# Design review: a nanobody against a Knr4/Smi1-like protein

The target is a Knr4/Smi1-like domain-containing protein from Pseudomonadota.

Target sequence: MIKHKLFLNKPIKNNIGLLELKSNFNLPDDYFSFLSSHNGAEGFVQEQYLILWKAEELLEFNNAYEVREYVDNLFLIGSNGGGEGIGYDLETMDIVMIPFIGMNRKYIKVIAKSIEELLSGKWKI

Starting nanobody, numbered sequentially: QVQLVESGGGLVQVGGSLRLSCVVSGSLFRYSQVGWYRQAPGKRREMVADITAGGSTNYAGSVKGRFTISRDNAKKTSYLQMNNVKPEDTGVYYCRLIPPSKYWGQGTQVTVSS

A model of the two together, with the target as the first chain:
């Protein structure tokens, strides 16, 4: 049986985190709409485990994981709950997967072109 | 900063049981994979078991069927239940998050006596 059980968070209570993101990053509008309606998510999409972080967690986690130290123009928005991060390639605005250990642009895999496609679980991996 | 504290080690007889704990500070535990590793004297640190944020587990062949990894997100704690221990299980046991993957605890010593 396909595991497709994704838990969507409640809408953002206030816009501070969202405004900070908009002021620092030119991310796609569908992602900002998603965060406004569902401030993060966690669970299965098809057979894939997906974690999408809350708006207020995004900058903290990118800093804590030192993403800029390893890869320019990458902004993580979640993970598969294991060894891979999920985020935007800021050069293309594609949604990509990359390993946390040995993080390097050469290991980027495009998995979705939109939030809708990401949530479908039909990832090219 | 992430801090990891292992505990529960000690002396255990062959065939006995022991439960190790790894308590993690900070908000990142819930979203991270937890791994348990061990290092016997004169040997490299080796993976024992890991558990993803989604609950999927993986075990080294040498411990499969005897050890069980679990996690309690509310307590920011991972457990390693060691059953039917053998002399080769002796070593210092460490936990690790992925991510962030650069932090290790001090470890907890497990000594299996005959």
């Amino acid at each position: 049986m396909i595991k497709h059980k994704l838990f969507l968070n409640k809408p953002i209570k206030n816009n501070i985190g969202l405004l900070e993101l908009k002021s620092n990053f030119n991310l796609p509008d569908d992602y900002f709409s998603f965060l406004s309606s569902h401030n993060g998510a966690e669970g299965f999409v098809q057979e894939q485990y997906l974690i999408l972080w809350k708006a207020e967690e995004l900058l903290e986690f990118n800093n804590a994981y030192e993403v800029r130290e390893y890869v320019d123009n990458l902004f993580l928005i979640g993970s598969n709950g294991g060894g891979e991060g999920i985020g935007y390639d800021l050069e293309t605005m594609d949604i990509v997967m990359i390993p946390f250990i040995g993080m390097n642009r050469k290991y980027i895999k495009v998995i979705a072109k939109s939030i809708e496609e990401l949530l479908s679980g039909k990832w090219k991996i | 900063q992430v801090q990891l504290v292992e505990s529960g080690g000690g002396l255990v007889q062959v065939g006995g049981s022991l439960r190790l704990s790894c308590v993690v500070s900070g908000s990142l535990f819930r979203y991270s994979q937890v791994g348990w590793y061990r290092q016997a004297p004169g040997k490299r640190r080796e993976m024992v078991a890991d558990i993803t944020a989604g609950g999927s587990t993986n075990y080294a062949g040498s411990v499969k069927g005897r050890f069980t990894i679990s996690r309690d997100n509310a307590k920011k704690t991972s457990y390693l239940q060691m059953n039917n221990v053998k002399p080769e299980d002796t070593g210092v046991y460490y936990c690790r998050l992925i991510p962030p993957s650069k932090y290790w605890g001090q470890g907890t010593q497990v000594t299996v006596s005959s």

All structures and binding changes here come from computed predictions of each variant's interface, not from measurements.

## Threonine 52 to leucine

Changing threonine 52 to leucine in CDR2 is expected to reduce affinity. Thr52 only grazes the target's Gly81 and Gly82, and with leucine the nanobody cannot be placed reliably. There may be little room beside this glycine loop.

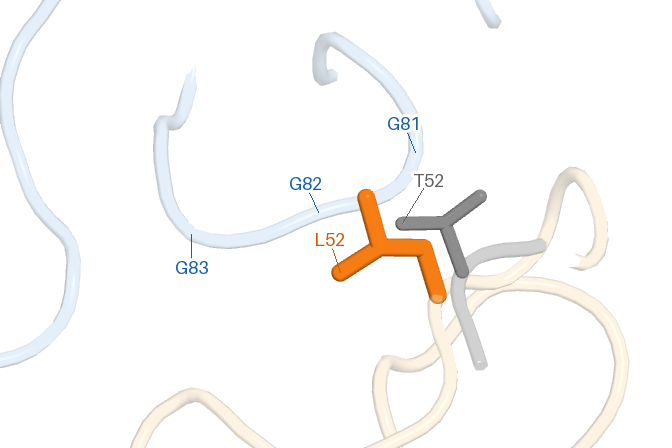
Threonine 52 to leucine near target Gly81, Gly82 and Gly83, with the old side chain gray, the new one orange and target residues blue. Only one of the repeated predictions is pictured each time, with dashes for its possible hydrogen bonds; a bond that most other predictions lack is treated as absent in the text.

## Isoleucine 98 to phenylalanine

In CDR3, isoleucine 98 to phenylalanine ranks worse, so the starting design remains the parent sequence. Ile98 rests against target Ile101, whereas the variant has no dependable binding geometry, perhaps because the ring is too bulky.

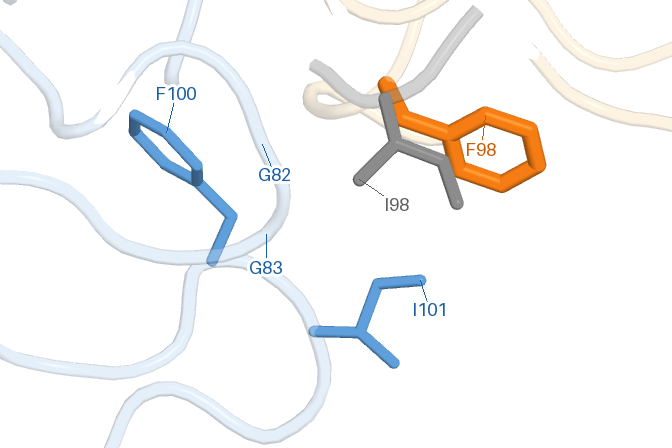
Isoleucine 98 to phenylalanine near target Phe100 and Ile101.

## Isoleucine 98 to proline, tyrosine 103 to asparagine

Isoleucine 98 to proline with tyrosine 103 to asparagine gives a better predicted binder, and both edits carry forward. Pro98 keeps the contact with target Ile101, while binder Ser101 loses it. Neither residue at position 103 touches the target consistently. Proline may stiffen CDR3, but the contacts do not explain the gain, and neither edit can be credited alone.

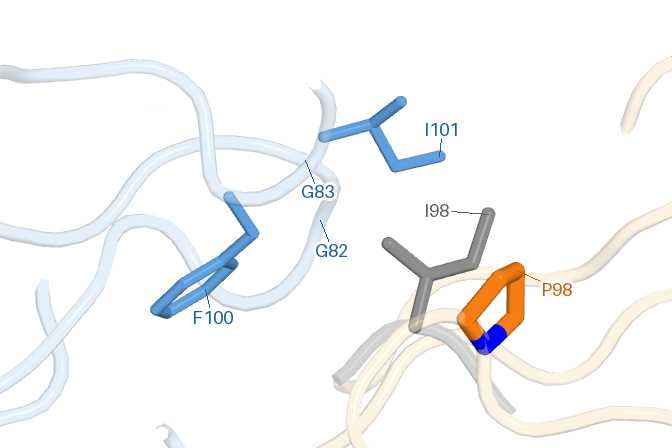
Isoleucine 98 to proline beside target Gly83, Phe100 and Ile101.

## Tyrosine 31 to asparagine

The CDR1 edit tyrosine 31 to asparagine is computed to be favorable and joins the parent sequence. Tyr31 lies against target Ile51, Trp53, Glu57 and Phe61, hydrogen bonding to Glu57. The smaller Asn31 still touches Trp53 and hydrogen bonds to target Trp53 and Tyr65, with a backbone bond to Ser79.

The nanobody shifts: its Ser27 gains a hydrogen bond to target Glu60 and contact with Phe61, and its Leu28 reaches Ala64. These gains appear to outweigh the loss of the salt bridge from binder Lys102 to target Glu66, and of packing by binder Thr52 and Pro99 against target Gly82 and Phe100, respectively.

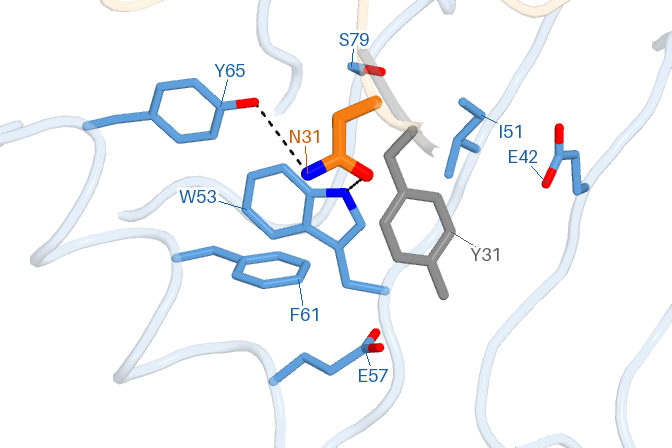
Tyrosine 31 to asparagine among target Trp53, Glu57, Phe61, Tyr65 and Ser79.

## Proline 98 to leucine

Proline 98 to leucine ranks far worse and is dropped. In the shifted complex Pro98 sits against target Phe100, while leucine yields no credible placement. Proline's compactness or its backbone constraint may matter here.

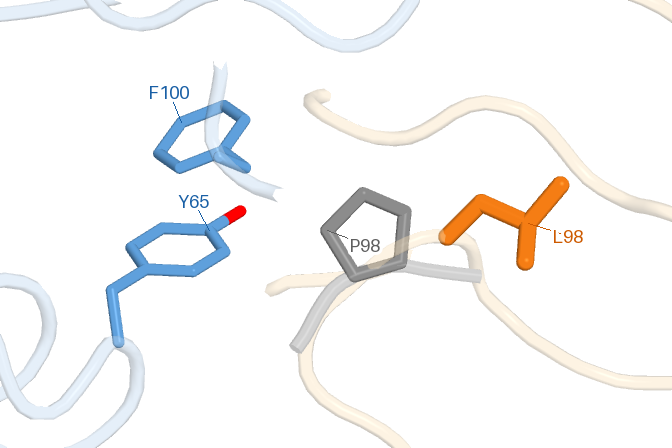
Proline 98 to leucine near target Tyr65 and Phe100.

## Serine 32 to isoleucine

Changing serine 32 to isoleucine in CDR1 is expected to reduce affinity sharply, so serine stays. Ser32 only brushes target Gly81, Gly82 and Phe100, yet isoleucine leaves the complex uncertain. A lightly contacting residue may still occupy a space unsuited to a branched hydrophobic group.

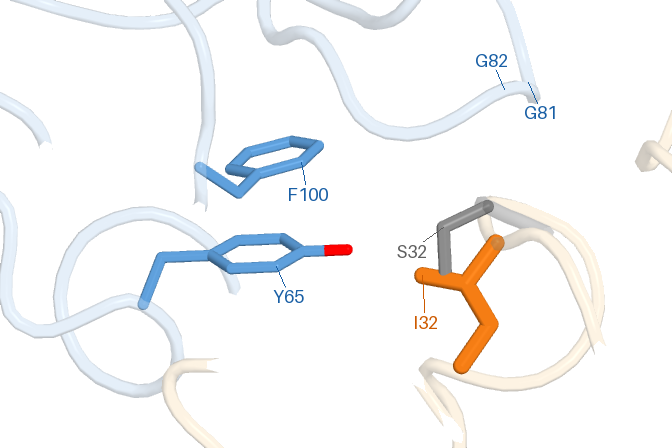
Serine 32 to isoleucine beside target Gly81, Gly82 and Phe100.

## Asparagine 31 to tyrosine, glutamine 33 to serine

Pairing asparagine 31 to tyrosine with glutamine 33 to serine makes a much poorer predicted binder, and neither is kept. The edits remove Asn31's hydrogen-bonding amide and shorten Gln33, which touches target Gly82 and pairs backbone to backbone with Gly81 and Gly82. No reliable complex emerges. Earlier designs dock with Tyr31, so losing Gln33 probably contributes.

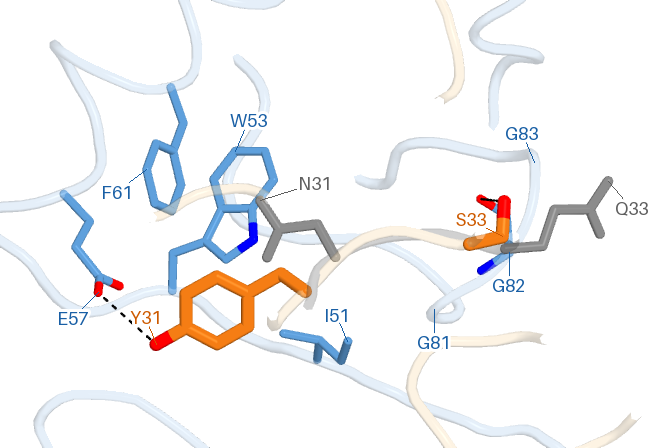
Asparagine 31 to tyrosine and glutamine 33 to serine, with target Trp53, Phe61, Gly81 and Gly82.

## Asparagine 31 to aspartate

Asparagine 31 to aspartate is computed to be strongly unfavorable and is discarded. The nanobody has no convincing placement despite the similar side-chain shape. Aspartate lacks the amide's hydrogen bond donor, and its charge is probably costly to bury beside target Trp53 and Tyr65.

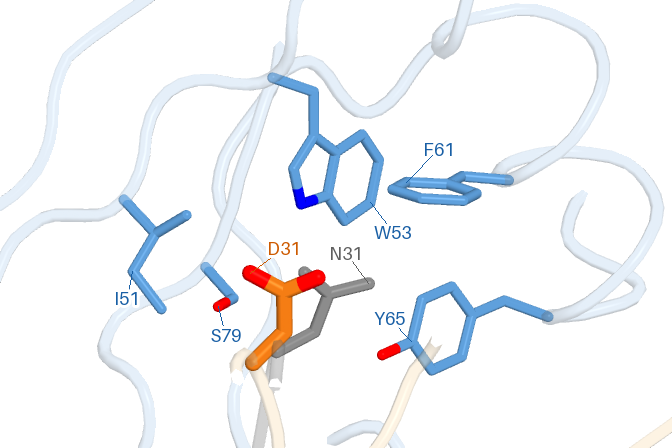
Asparagine 31 to aspartate near target Trp53, Tyr65 and Ser79.

## Serine 101 to alanine

With serine 101 to alanine in CDR3, the variant ranks worse, leaving the parent sequence unchanged. A glancing contact with target Tyr70 disappears, and binder Pro98 and Pro100 lose their packing against target Phe100 and Ile101, respectively. Serine may help position the loop.

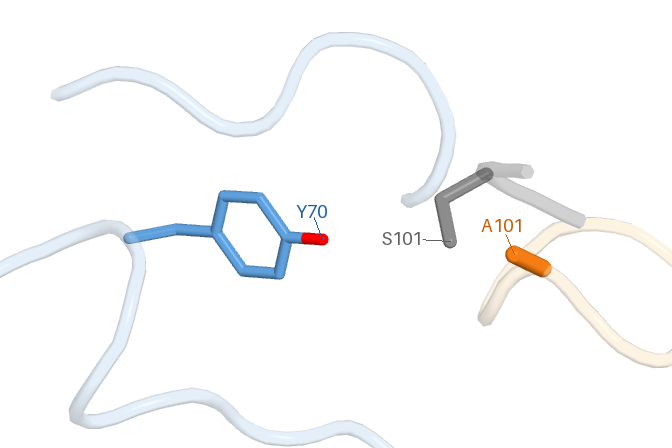
Serine 101 to alanine near target Tyr70.

## Serine 32 to tyrosine

A much poorer predicted binder results from serine 32 to tyrosine, which is set aside. Serine's light contacts with the target's glycine loop and Phe100 give way to an uncertain complex. Keeping a hydroxyl is not enough, which points to size as the problem.

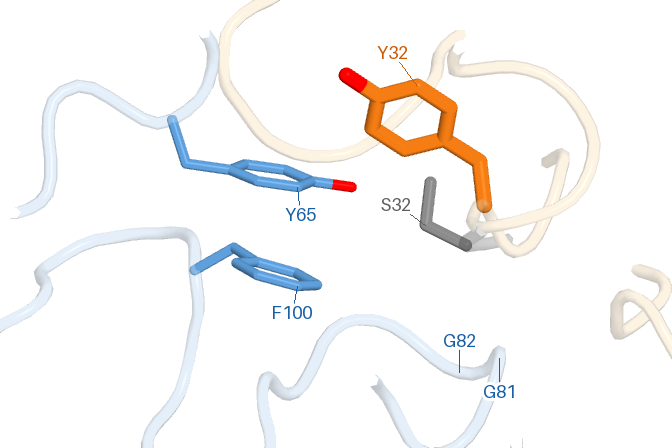
Serine 32 to tyrosine among target Tyr65, Gly81, Gly82 and Phe100.

## Serine 32 to leucine

Serine 32 to leucine ranks far worse and is not retained. Again no trustworthy arrangement forms against the target's glycine loop. Leucine branches farther from the backbone than isoleucine, so bulk is a likelier cause than branch position.

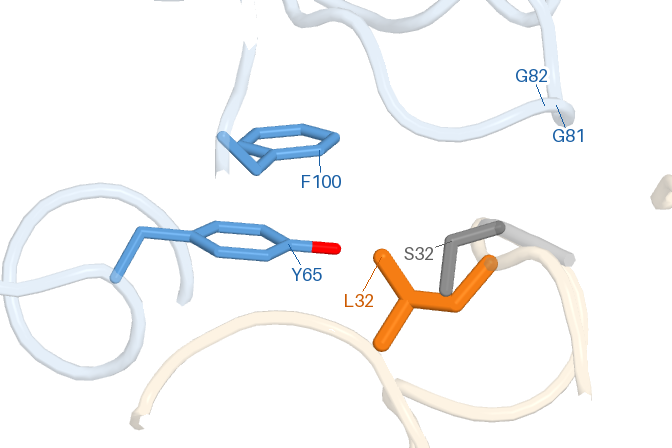
Serine 32 to leucine near target Gly81, Gly82 and Phe100.

## Asparagine 31 to methionine, serine 32 to aspartate

Together, asparagine 31 to methionine and serine 32 to aspartate are expected to reduce affinity, and both are dropped. Asp32 touches target Gly81 and hydrogen bonds to Ser79 and the backbone of Gly82 and Gly83, but Met31 keeps none of asparagine's contacts.

Binder Ser27 releases target Glu60 and Phe61, binder Leu28 trades Tyr65 for Glu60, and binder Arg30 gains Ile51 and Phe61. Position 32 seems able to house a small polar group, although the new bonds apparently cannot offset the losses.

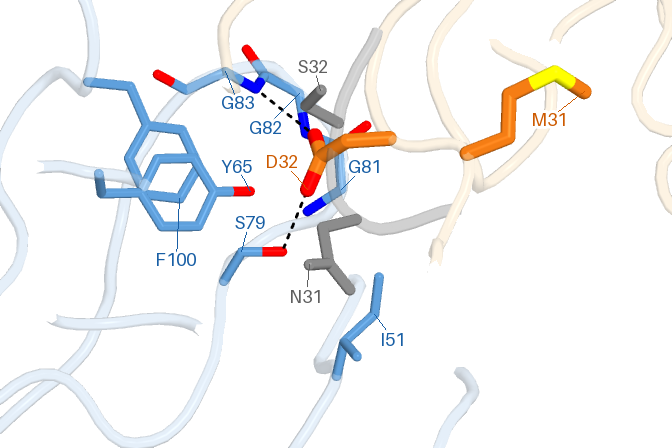
Asparagine 31 to methionine and serine 32 to aspartate, with target Tyr65, Ser79 and Gly81 through Gly83.

## Arginine 30 to phenylalanine, threonine 52 to aspartate

Arginine 30 to phenylalanine with threonine 52 to aspartate is computed to be highly unfavorable, so the parent sequence stands. In CDR1, Arg30's salt bridge to target Glu57 gives way to a faint contact with Ile51, and binder Ser27 loses its bond to Glu60. Asp52, like threonine, only skims the glycine loop. The lost charge pair is a plausible cause, but the edits are not separated.

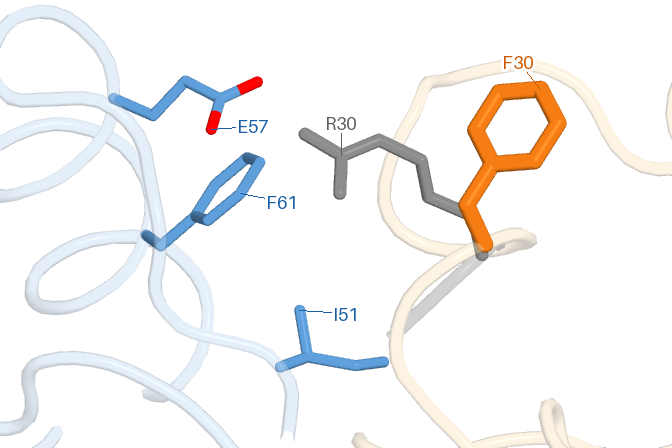
Arginine 30 to phenylalanine near target Ile51, Glu57 and Phe61.

## Proline 99 to leucine

Changing proline 99 to leucine in CDR3 is expected to enhance affinity greatly, and the edit carries forward. Leu99 lies against target Tyr65 as proline does, but its neighbors gain contacts: Pro98 with target Gly83, and Pro100 with target Tyr65 and Tyr70. Binder Asn31 loses its bond to Tyr65, and Pro100 leaves target Ile101. A freer backbone may let CDR3 settle more fully onto the target's tyrosines.

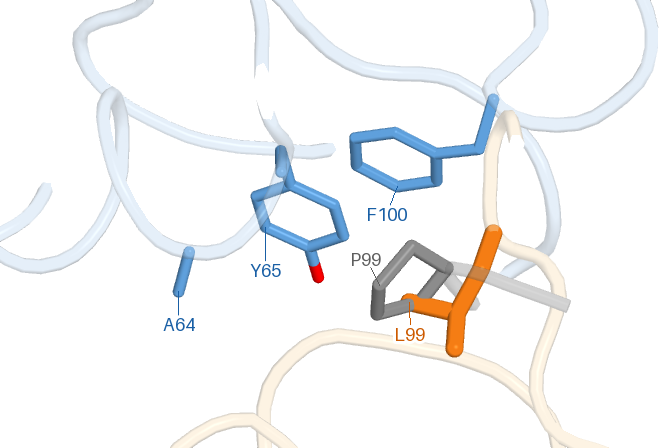
Proline 99 to leucine beside target Ala64, Tyr65 and Phe100.

## Alanine 53 to tyrosine

In CDR2, alanine 53 to tyrosine ranks far worse and is discarded. Tyr53 preserves alanine's packing and backbone hydrogen bond with target Gly81 and adds Glu42 and Ile51, while binder Thr52 closes onto Gly82. These added contacts do not explain the decline.

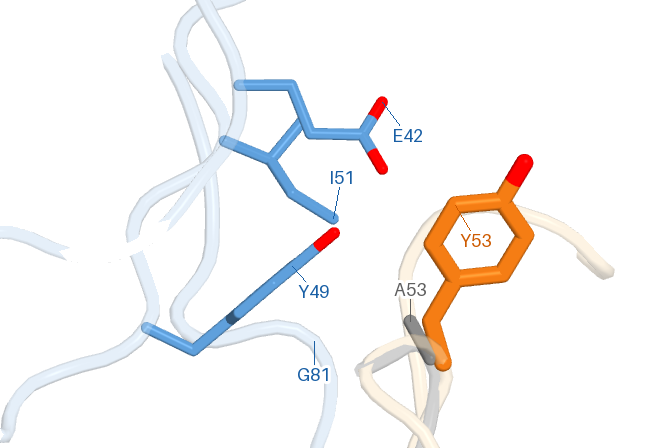
Alanine 53 to tyrosine among target Glu42, Tyr49, Ile51 and Gly81.

## Serine 27 to alanine, proline 98 to isoleucine

The variant combining serine 27 to alanine and proline 98 to isoleucine is a far poorer predicted binder and is not kept. Ala27 still touches target Phe61 but cannot hydrogen bond to Glu60. Ile98 retains target Ile101 but loses Gly83 and Phe100. Binder Gln33 also loses its backbone bond to Gly81, though binder Ser32 gains a bond to Tyr65. Either edit could be responsible.

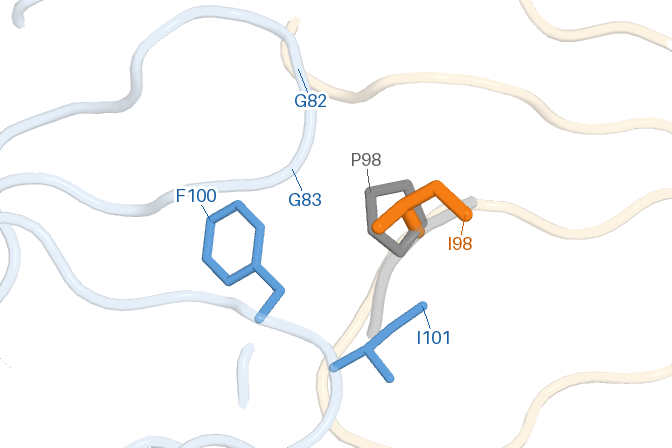
Proline 98 to isoleucine near target Gly83, Phe100 and Ile101.

## Alanine 53 to valine

Alanine 53 to valine leaves predicted affinity about the same, so alanine stays. Val53 keeps both interactions with target Gly81 and reaches Tyr49 and Ile51, while binder Thr52 meets Gly82. The site seems to tolerate modest growth without rewarding it.

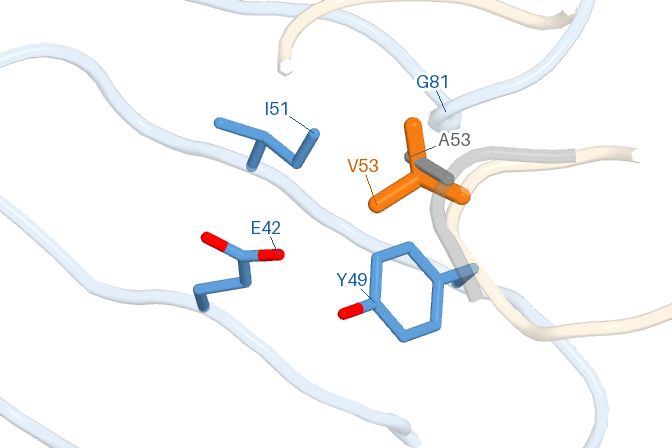
Alanine 53 to valine beside target Tyr49, Ile51 and Gly81.

## Arginine 96 to phenylalanine, proline 100 to phenylalanine

The CDR3 edits arginine 96 to phenylalanine and proline 100 to phenylalanine are computed to be very unfavorable together and are dropped. Phe96 engages target Ile101 more fully than arginine, but binder Phe100 loses proline's contacts with target Tyr65, Tyr70 and Met103.

Binder Ser27, Leu28 and Pro98 also lose interactions with target Glu60, Ala64 and Gly83, respectively. New hydrogen bonds from binder Asn31 and packing by Ser101 apparently do not compensate. Losing Pro100 is the likelier cause, though no variant isolates it.

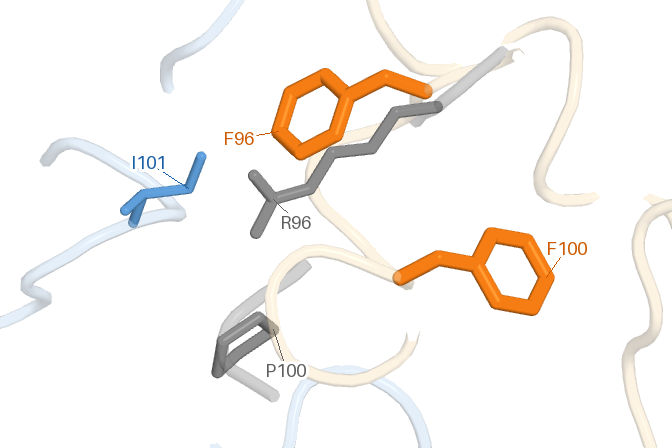
Arginine 96 to phenylalanine and proline 100 to phenylalanine near target Ile101, with the old binder overlaid on the new pose.

## The final design

The best design carries tyrosine 31 to asparagine, isoleucine 98 to proline, proline 99 to leucine and tyrosine 103 to asparagine. It ranks far better than the start, with a confidently predicted interface.

Final sequence: QVQLVESGGGLVQVGGSLRLSCVVSGSLFRNSQVGWYRQAPGKRREMVADITAGGSTNYAGSVKGRFTISRDNAKKTSYLQMNNVKPEDTGVYYCRLPLPSKNWGQGTQVTVSS

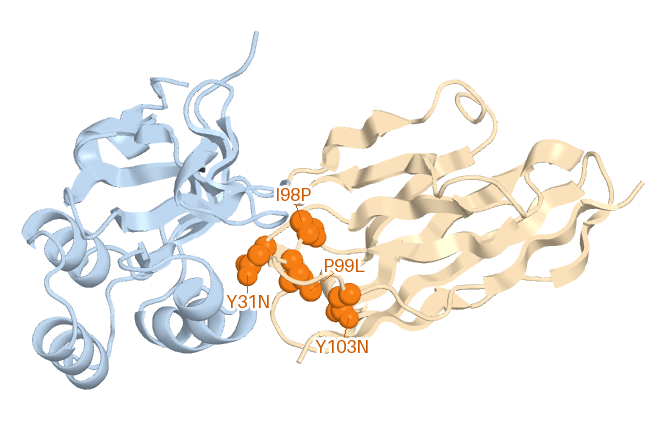
The final complex, with the target pale blue, the binder pale orange and side chains that differ from the start as orange spheres.

## What this target wants from a binder

In CDR1, the predictions favor a neutral amide at position 31 against target Trp53, a small hydrogen bond donor at 27 for Glu60, and hydrophobic Leu28 against Phe61, Ala64 and Tyr65. Binder Gln33 and a small residue at 53 hold the target's glycine loop through backbone hydrogen bonds. In CDR3, they favor proline at 98 against target Gly83, Phe100 and Ile101, leucine at 99 against Tyr65, and proline at 100 against Tyr65, Tyr70 and Met103.

They disfavor bulky side chains at binder positions 32, 53 and 98, leucine at 52, aspartate at 31 and alanine at 101. Keeping Ser27, Arg30, Gln33 and Pro100 looks prudent, although that evidence comes from paired edits, and Leu28 is untested. Overall, the predictions favor a close backbone fit around the glycine loop over added side-chain bulk.